User: How can a nanobody grip a largely greasy surface, a helix and neighbouring loops that offer few polar anchors? The target is a carrier domain-containing protein from Parachlamydiaceae.

Target sequence: MPSSQSIELVIQTIQEVTQEQQKAFTPLKADTRILTDTSLDSLDLAIVVVKLEEKSGKDPFKNGFIPFSTIEELATLYDN

Starting nanobody: EVQLVESGGGLVQAGGSLRLSCVASGIEGNPDFMAWYRQPPGNERDWVATILGPLTYYADSVKGRFTVSRDNAKNTLYLQMNSLEPEDTATYYCWDFEREIWGQGTLVTVSS

Backbone model:
Amino acid sequence: MPSSQSIELVIQTIQEVTQEQQKAFTPLKADTRILTDTSLDSLDLAIVVVKLEEKSGKDPFKNGFIPFSTIEELATLYDN
Amino acid sequence: EVQLVESGGGLVQAGGSLRLSCVASGIEGNPDFMAWYRQPPGNERDWVATILGPLTYYADSVKGRFTVSRDNAKNTLYLQMNSLEPEDTATYYCWDFEREIWGQGTLVTVSS
């Protein structure tokens, strides 16, 4: 289980990108599937990943891509 | 209904090049979060490359030799494979992360 802090970081970042891209806000929780349950497309998700790297200082993909679909899966990659 | 069809595989000598294509049919959206995997004979399916919008990621074994790209007008994902080696011999599959579907695979055989 990722920490509540990591989940909040991902949710906050999705909300920032949703607003910046002028898209509709939708409910966000740990099991939300980012590309199917939100208004974000893959380009928006790429922005989310870049922002998470900037905010956390982590690059969880430096040794290879780790698949994710949900908020909690993405949050796990940035957990301490 | 979305289907993925790989093509471009074949027999090639070491040092050669191939370009694989993955055509998405029945598209209701733009498939731009996708990956290439490969399954060598008698082995598990291994990750090769991922594209997520403008972001690309590569397995260490293929960095500098393989390039993943996308043509949105054709709904086609490409894998340009250069400097091929016998260990690149595998069935190559594309994967769509959003729709969670695999293609049928295309066989690449690299002879020495």

Advisor: Such a surface calls for matching shapes that exclude water. The nanobody's CDR2 loop lies against the target's helix, several binder side chains surround target Phe65, and binder Glu100 forms a salt bridge with target Arg33. All structures and binding changes here come from a prediction model's assessment of each variant, not from measurement. Numbering is sequential along each chain, with no antibody scheme.

User: Binder Phe97, in CDR3, rests on target Phe65 and Pro67. What does tyrosine in its place do?

Advisor: The predicted effect is positive, making this the best design so far. The ring keeps both partners, so contacts don't explain the gain; the added hydroxyl may suit a partly exposed position.

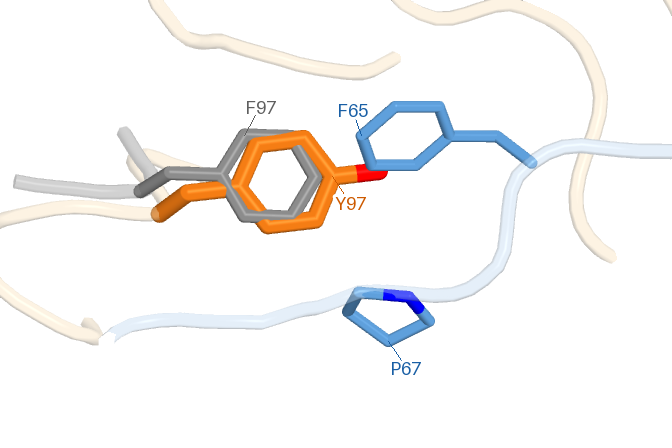
Tyrosine (orange) in place of Phe97 (gray), with target Phe65 and Pro67 in blue. In every panel, a dashed line is a polar contact in that particular model; the discussion ignores those that don't recur across predictions.

User: Building on that, what about lysine in place of Tyr57, which touches target Phe61 and Phe65 from CDR2?

Advisor: It comes out far behind in the prediction. Lysine forms salt bridges with target Glu53 and Asp59, but the aromatic packing disappears, and binder Asp32 and Phe33 lose contacts. Charge pairing apparently cannot substitute for the ring.

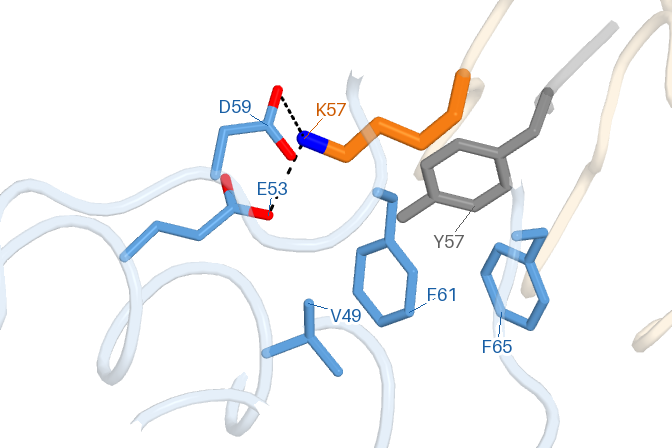
Lysine in place of Tyr57, with target Glu53, Asp59, Phe61 and Phe65.

User: And isoleucine in place of Glu98, the CDR3 residue against target Leu35?

Advisor: This design is more likely to bind, by the model, and becomes the best design so far. Isoleucine touches the same leucine, probably a better match for a hydrocarbon than for a carboxylate.

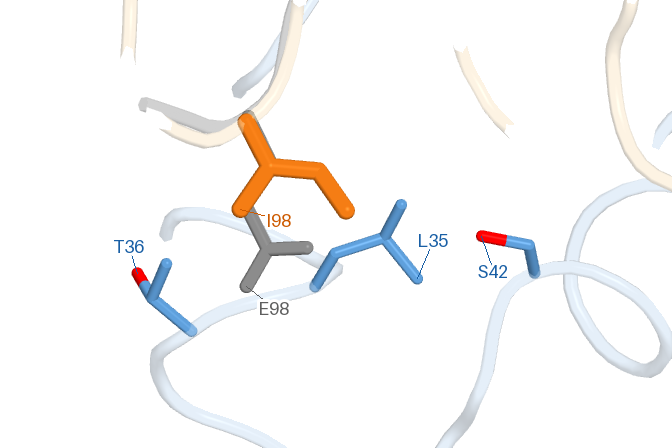
Isoleucine in place of Glu98, with target Leu35 and Thr36.

User: In CDR1, Phe33 contacts target Leu35, Leu45 and Phe65. How does valine in its place fare?

Advisor: The predicted effect is strongly negative. Valine only grazes target Leu35 and Ser42, and seems too short to fill the ring's space.

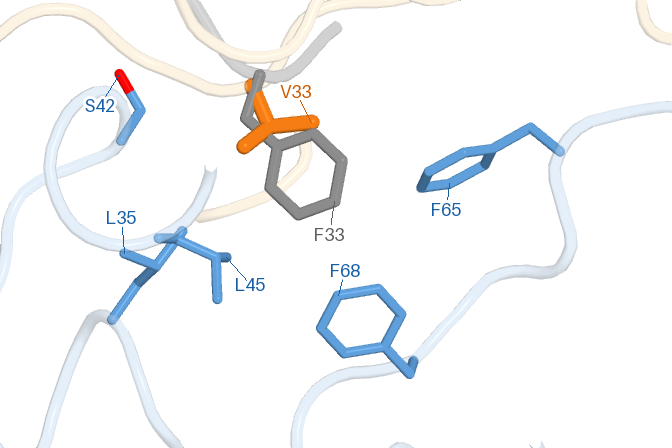
Valine in place of Phe33, with target Leu35, Leu45 and Phe65.

User: What about tryptophan in place of Leu55, which sits in CDR2 against the target helix at Ala46, Val49 and Val50?

Advisor: By the model, binding is much less likely. No reliable arrangement emerges, so the new contacts are unknown; the indole may be too bulky.

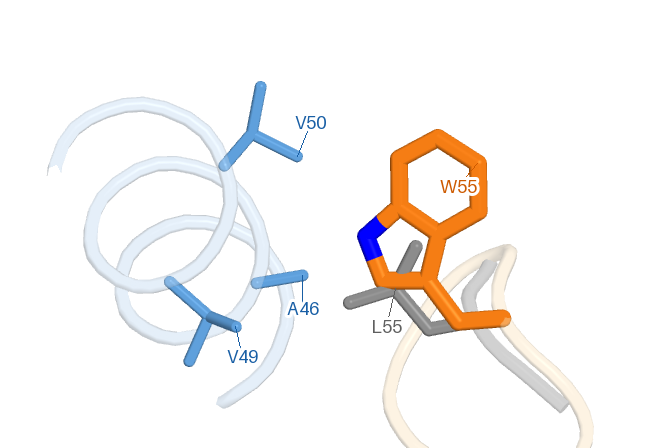
Tryptophan in place of Leu55, with target Ala46, Val49 and Val50.

User: Gly53, also in CDR2, just brushes target Ser42. Suppose valine takes its place?

Advisor: That design comes out behind in the prediction. Valine skims target Ser42, Leu43 and Ala46, while binder Pro54 loses its packing against the latter two. A side chain here may shift the loop.

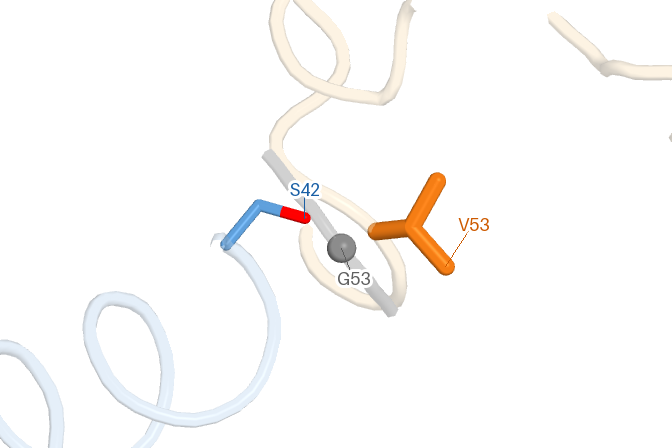
Valine in place of Gly53, with target Ser42.

User: And leucine in place of Asp32, which lies against target Ser42 from CDR1?

Advisor: The predicted effect is negative. Leucine still touches the serine, but its side chain cannot hydrogen-bond to it as aspartate does in the starting design, which may be the cost.

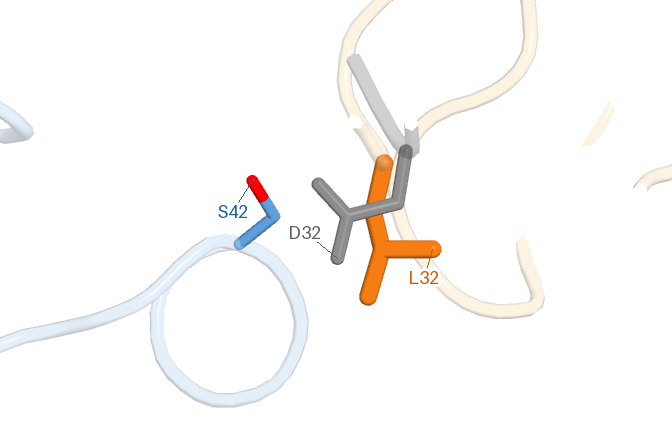
Leucine in place of Asp32, with target Ser42.

User: What about arginine in place of Gly53, with its faint contact to target Ser42?

Advisor: The model makes this less likely to bind. Arginine hardly engages target Ser42, Leu43 and Ala46, and binder Pro54 again loses its helix contacts, suggesting the same loop disturbance.

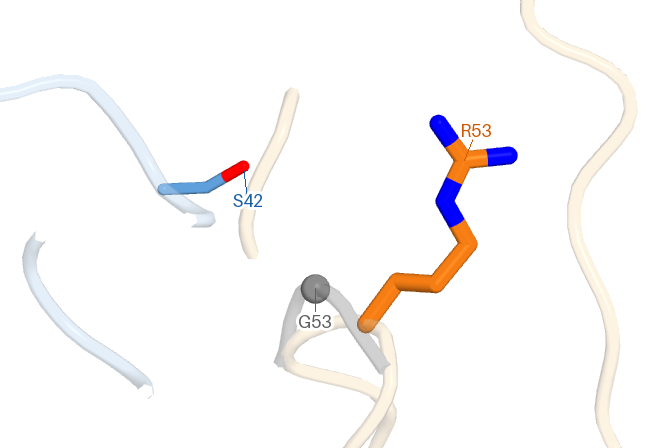
Arginine in place of Gly53, with target Ser42.

User: Tyr97 lies on target Phe65 and Pro67. What happens with phenylalanine back in its place?

Advisor: The reversal falls behind in the prediction. Both contacts persist, so the hydroxyl again appears useful, now with binder Ile98 present.

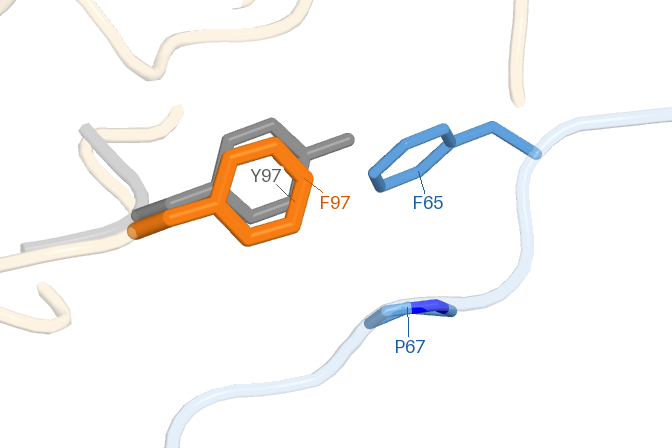
Phenylalanine in place of Tyr97, with target Phe65 and Pro67.

User: And glutamate in place of Gly53, just within reach of target Ser42?

Advisor: Its predicted effect is negative. Glutamate grazes target Ser42, Leu43 and Ala46, and binder Pro54 loses the same packing. With nonpolar, positive and negative side chains behaving alike, glycine's small size or backbone freedom probably matters more than charge.

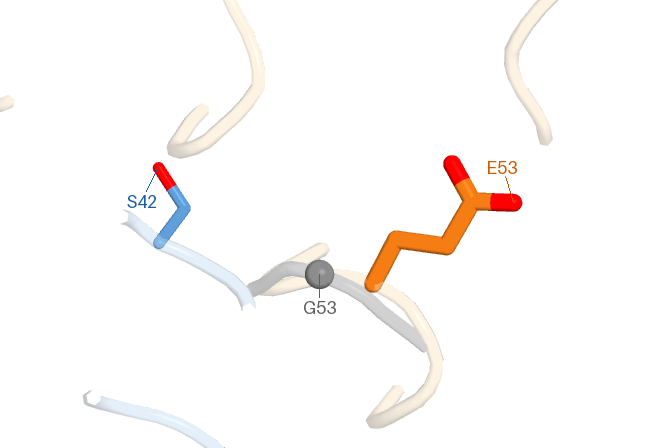
Glutamate in place of Gly53, with target Ser42.

User: How about valine in place of Tyr57, whose ring meets target Phe61 and Phe65?

Advisor: This design is far less likely to bind, by the model, which cannot place it with confidence. Together with lysine, it suggests that those target rings need a large aromatic partner.

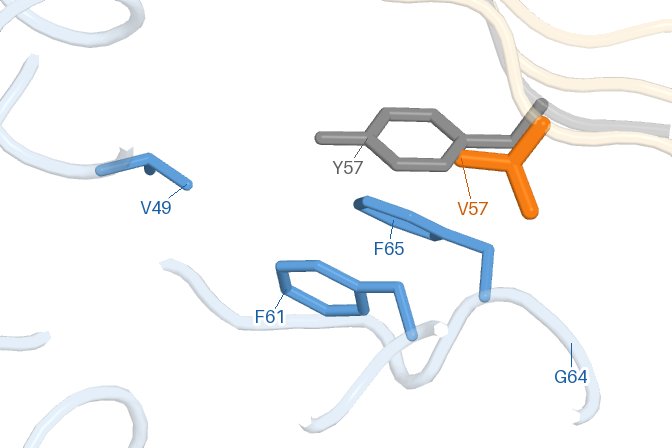
Valine in place of Tyr57, with target Phe61 and Phe65.

User: Pro54 in CDR2 touches target Leu43 and Ala46. What does methionine in its place do?

Advisor: It comes out about level in the prediction and is not carried forward. Methionine keeps only the Ala46 contact, so proline's rigid ring seems dispensable.

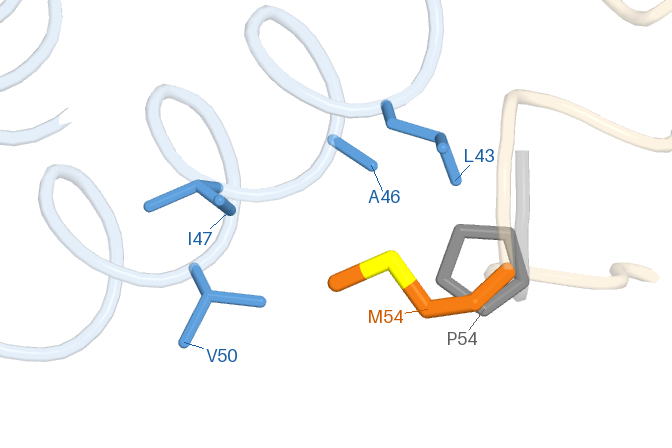
Methionine in place of Pro54, with target Leu43 and Ala46.

User: And tryptophan in place of Tyr97, over target Phe65 and Pro67?

Advisor: The predicted effect is strongly negative. Tryptophan touches the same pair, leaving the drop unexplained by contacts, though its larger ring may fit awkwardly.

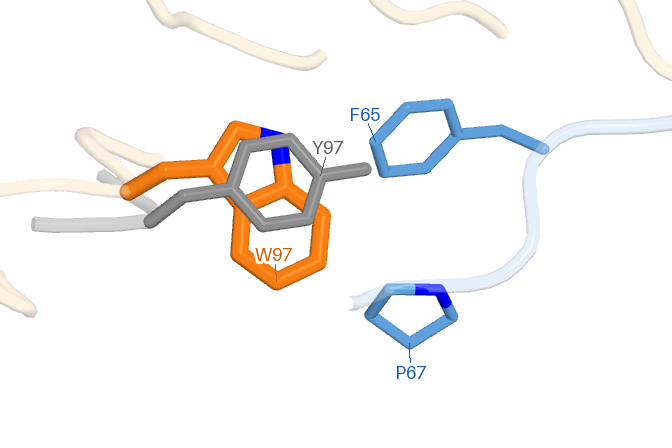
Tryptophan in place of Tyr97, with target Phe65 and Pro67.

User: What about arginine in place of Phe33, amid target Leu35, Leu45 and Phe65?

Advisor: It lands far behind in the prediction. The complex is too uncertain to read contacts from, but burying a charge among those nonpolar residues would probably be costly.

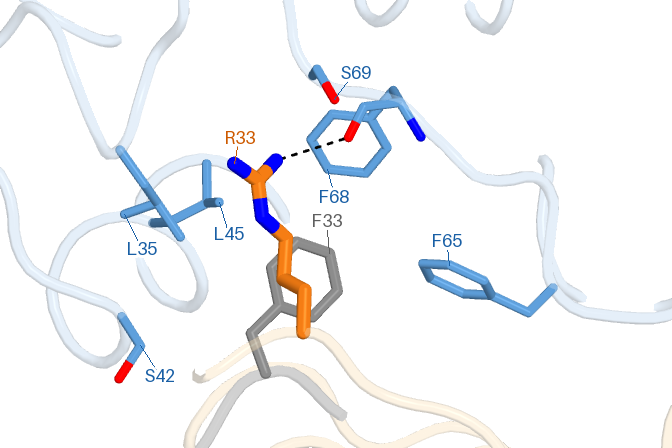
Arginine in place of Phe33, with target Leu35, Leu45 and Phe65.

User: And phenylalanine in place of Pro54, which rests on target Leu43 and Ala46?

Advisor: This comes out ahead in the prediction and is now the best design so far. The ring gives up target Leu43, keeps Ala46 and reaches Ile47 and Val50. It likely covers more of the greasy helix than proline or methionine does.

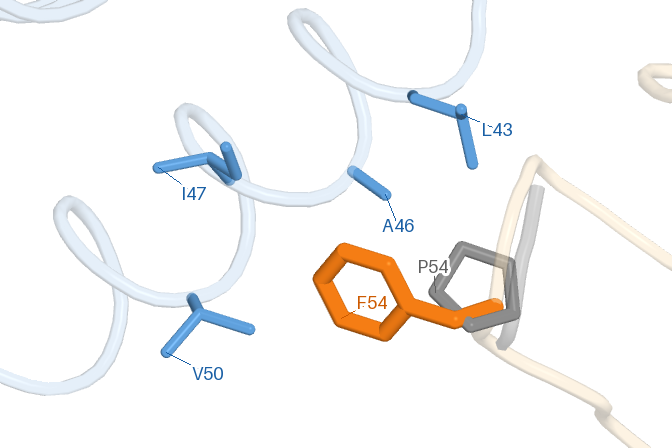
Phenylalanine in place of Pro54, with target Leu43, Ala46, Ile47 and Val50.

User: Leu52 in CDR2 contacts target Ser42, Leu45 and Ala46. What about tyrosine in its place?

Advisor: The predicted effect is about neutral, so leucine stays. Tyrosine meets target Leu45, Ala46, Val49 and Phe65. Binder Phe33 gains target Leu45, and the backbone of binder Gly53 hydrogen-bonds to target Ser42, but binder Leu55 loses target Val50. These changes may cancel.

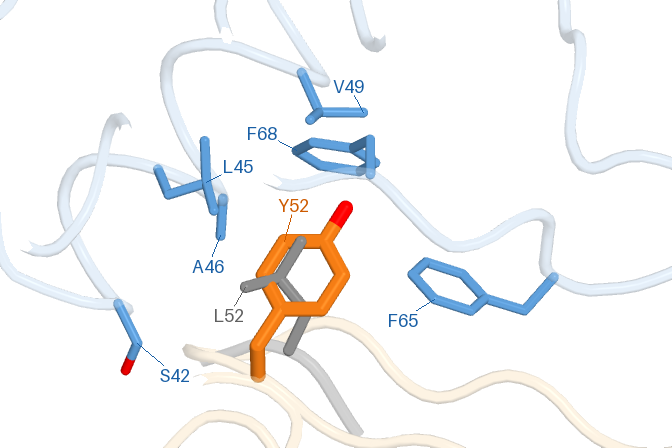
Tyrosine in place of Leu52, with target Leu45, Ala46, Val49 and Phe65.

User: And tryptophan in place of Leu52, beside target Ser42, Leu45 and Ala46?

Advisor: By the model, it is much less likely to bind. Tryptophan keeps those partners, adds target Val49, Phe65 and Phe68, and hydrogen-bonds to the Ser42 backbone. However, binder Leu55, Tyr97 and Ile98 lose target Val49, Pro67 and Leu35, respectively. The indole may wedge the surfaces apart.

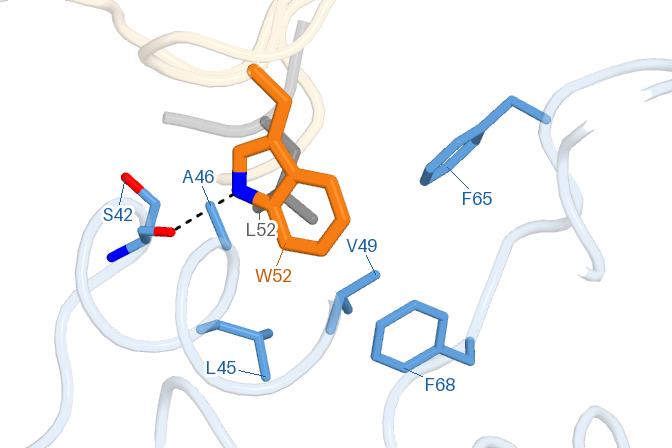
Tryptophan in place of Leu52, with target Ser42, Val49, Phe65 and Phe68.

User: Phe33 now touches target Leu35 and Phe65. How does tryptophan in its place fare?

Advisor: It comes out far behind in the prediction. Tryptophan keeps both and adds target Leu45 and Phe68, so the contacts offer no explanation. Given valine and arginine too, this spot seems to select for phenylalanine's size and chemistry.

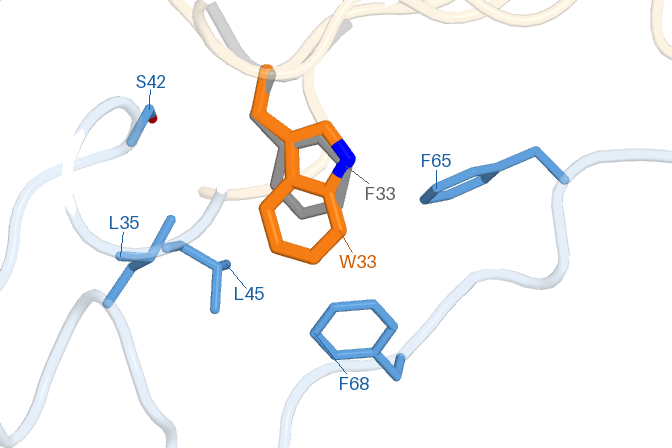
Tryptophan in place of Phe33, with target Leu35, Leu45, Phe65 and Phe68.

User: Which design is best overall?

Advisor: The one with phenylalanine in place of Pro54, tyrosine in place of Phe97 and isoleucine in place of Glu98. It comes out far ahead of the start in the prediction, with a confidently modelled interface.

Final nanobody: EVQLVESGGGLVQAGGSLRLSCVASGIEGNPDFMAWYRQPPGNERDWVATILGFLTYYADSVKGRFTVSRDNAKNTLYLQMNSLEPEDTATYYCWDYIREIWGQGTLVTVSS

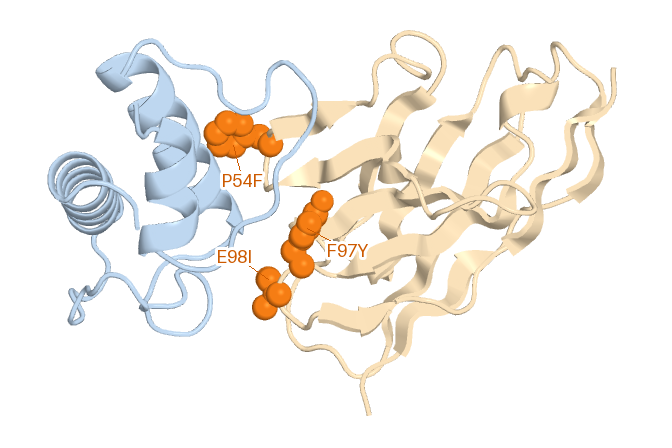
The final complex, with the target pale blue, the binder pale orange and the replaced side chains as orange spheres.

User: What does this target want from a binder?

Advisor: The predictions favor closely fitted nonpolar packing. Binder Phe33, Tyr57 and Tyr97 set aromatic rings around target Phe65, with tyrosine preferred at 97. Along the target helix, they favor binder Leu55, phenylalanine at 54, and leucine or tyrosine at 52, while nonpolar Ile98 suits target Leu35. They also favor keeping binder Gly53, and polar Asp32 beside target Ser42. Binder Trp47, Thr50 and Glu100 make contacts too, but no replacement tests them.

They disfavor tryptophan at binder positions 33, 52, 55 and 97, small or positively charged residues at 33 and 57, and added side chains at 53. A new salt bridge or hydrogen bond need not improve predicted binding when the surrounding packing is lost.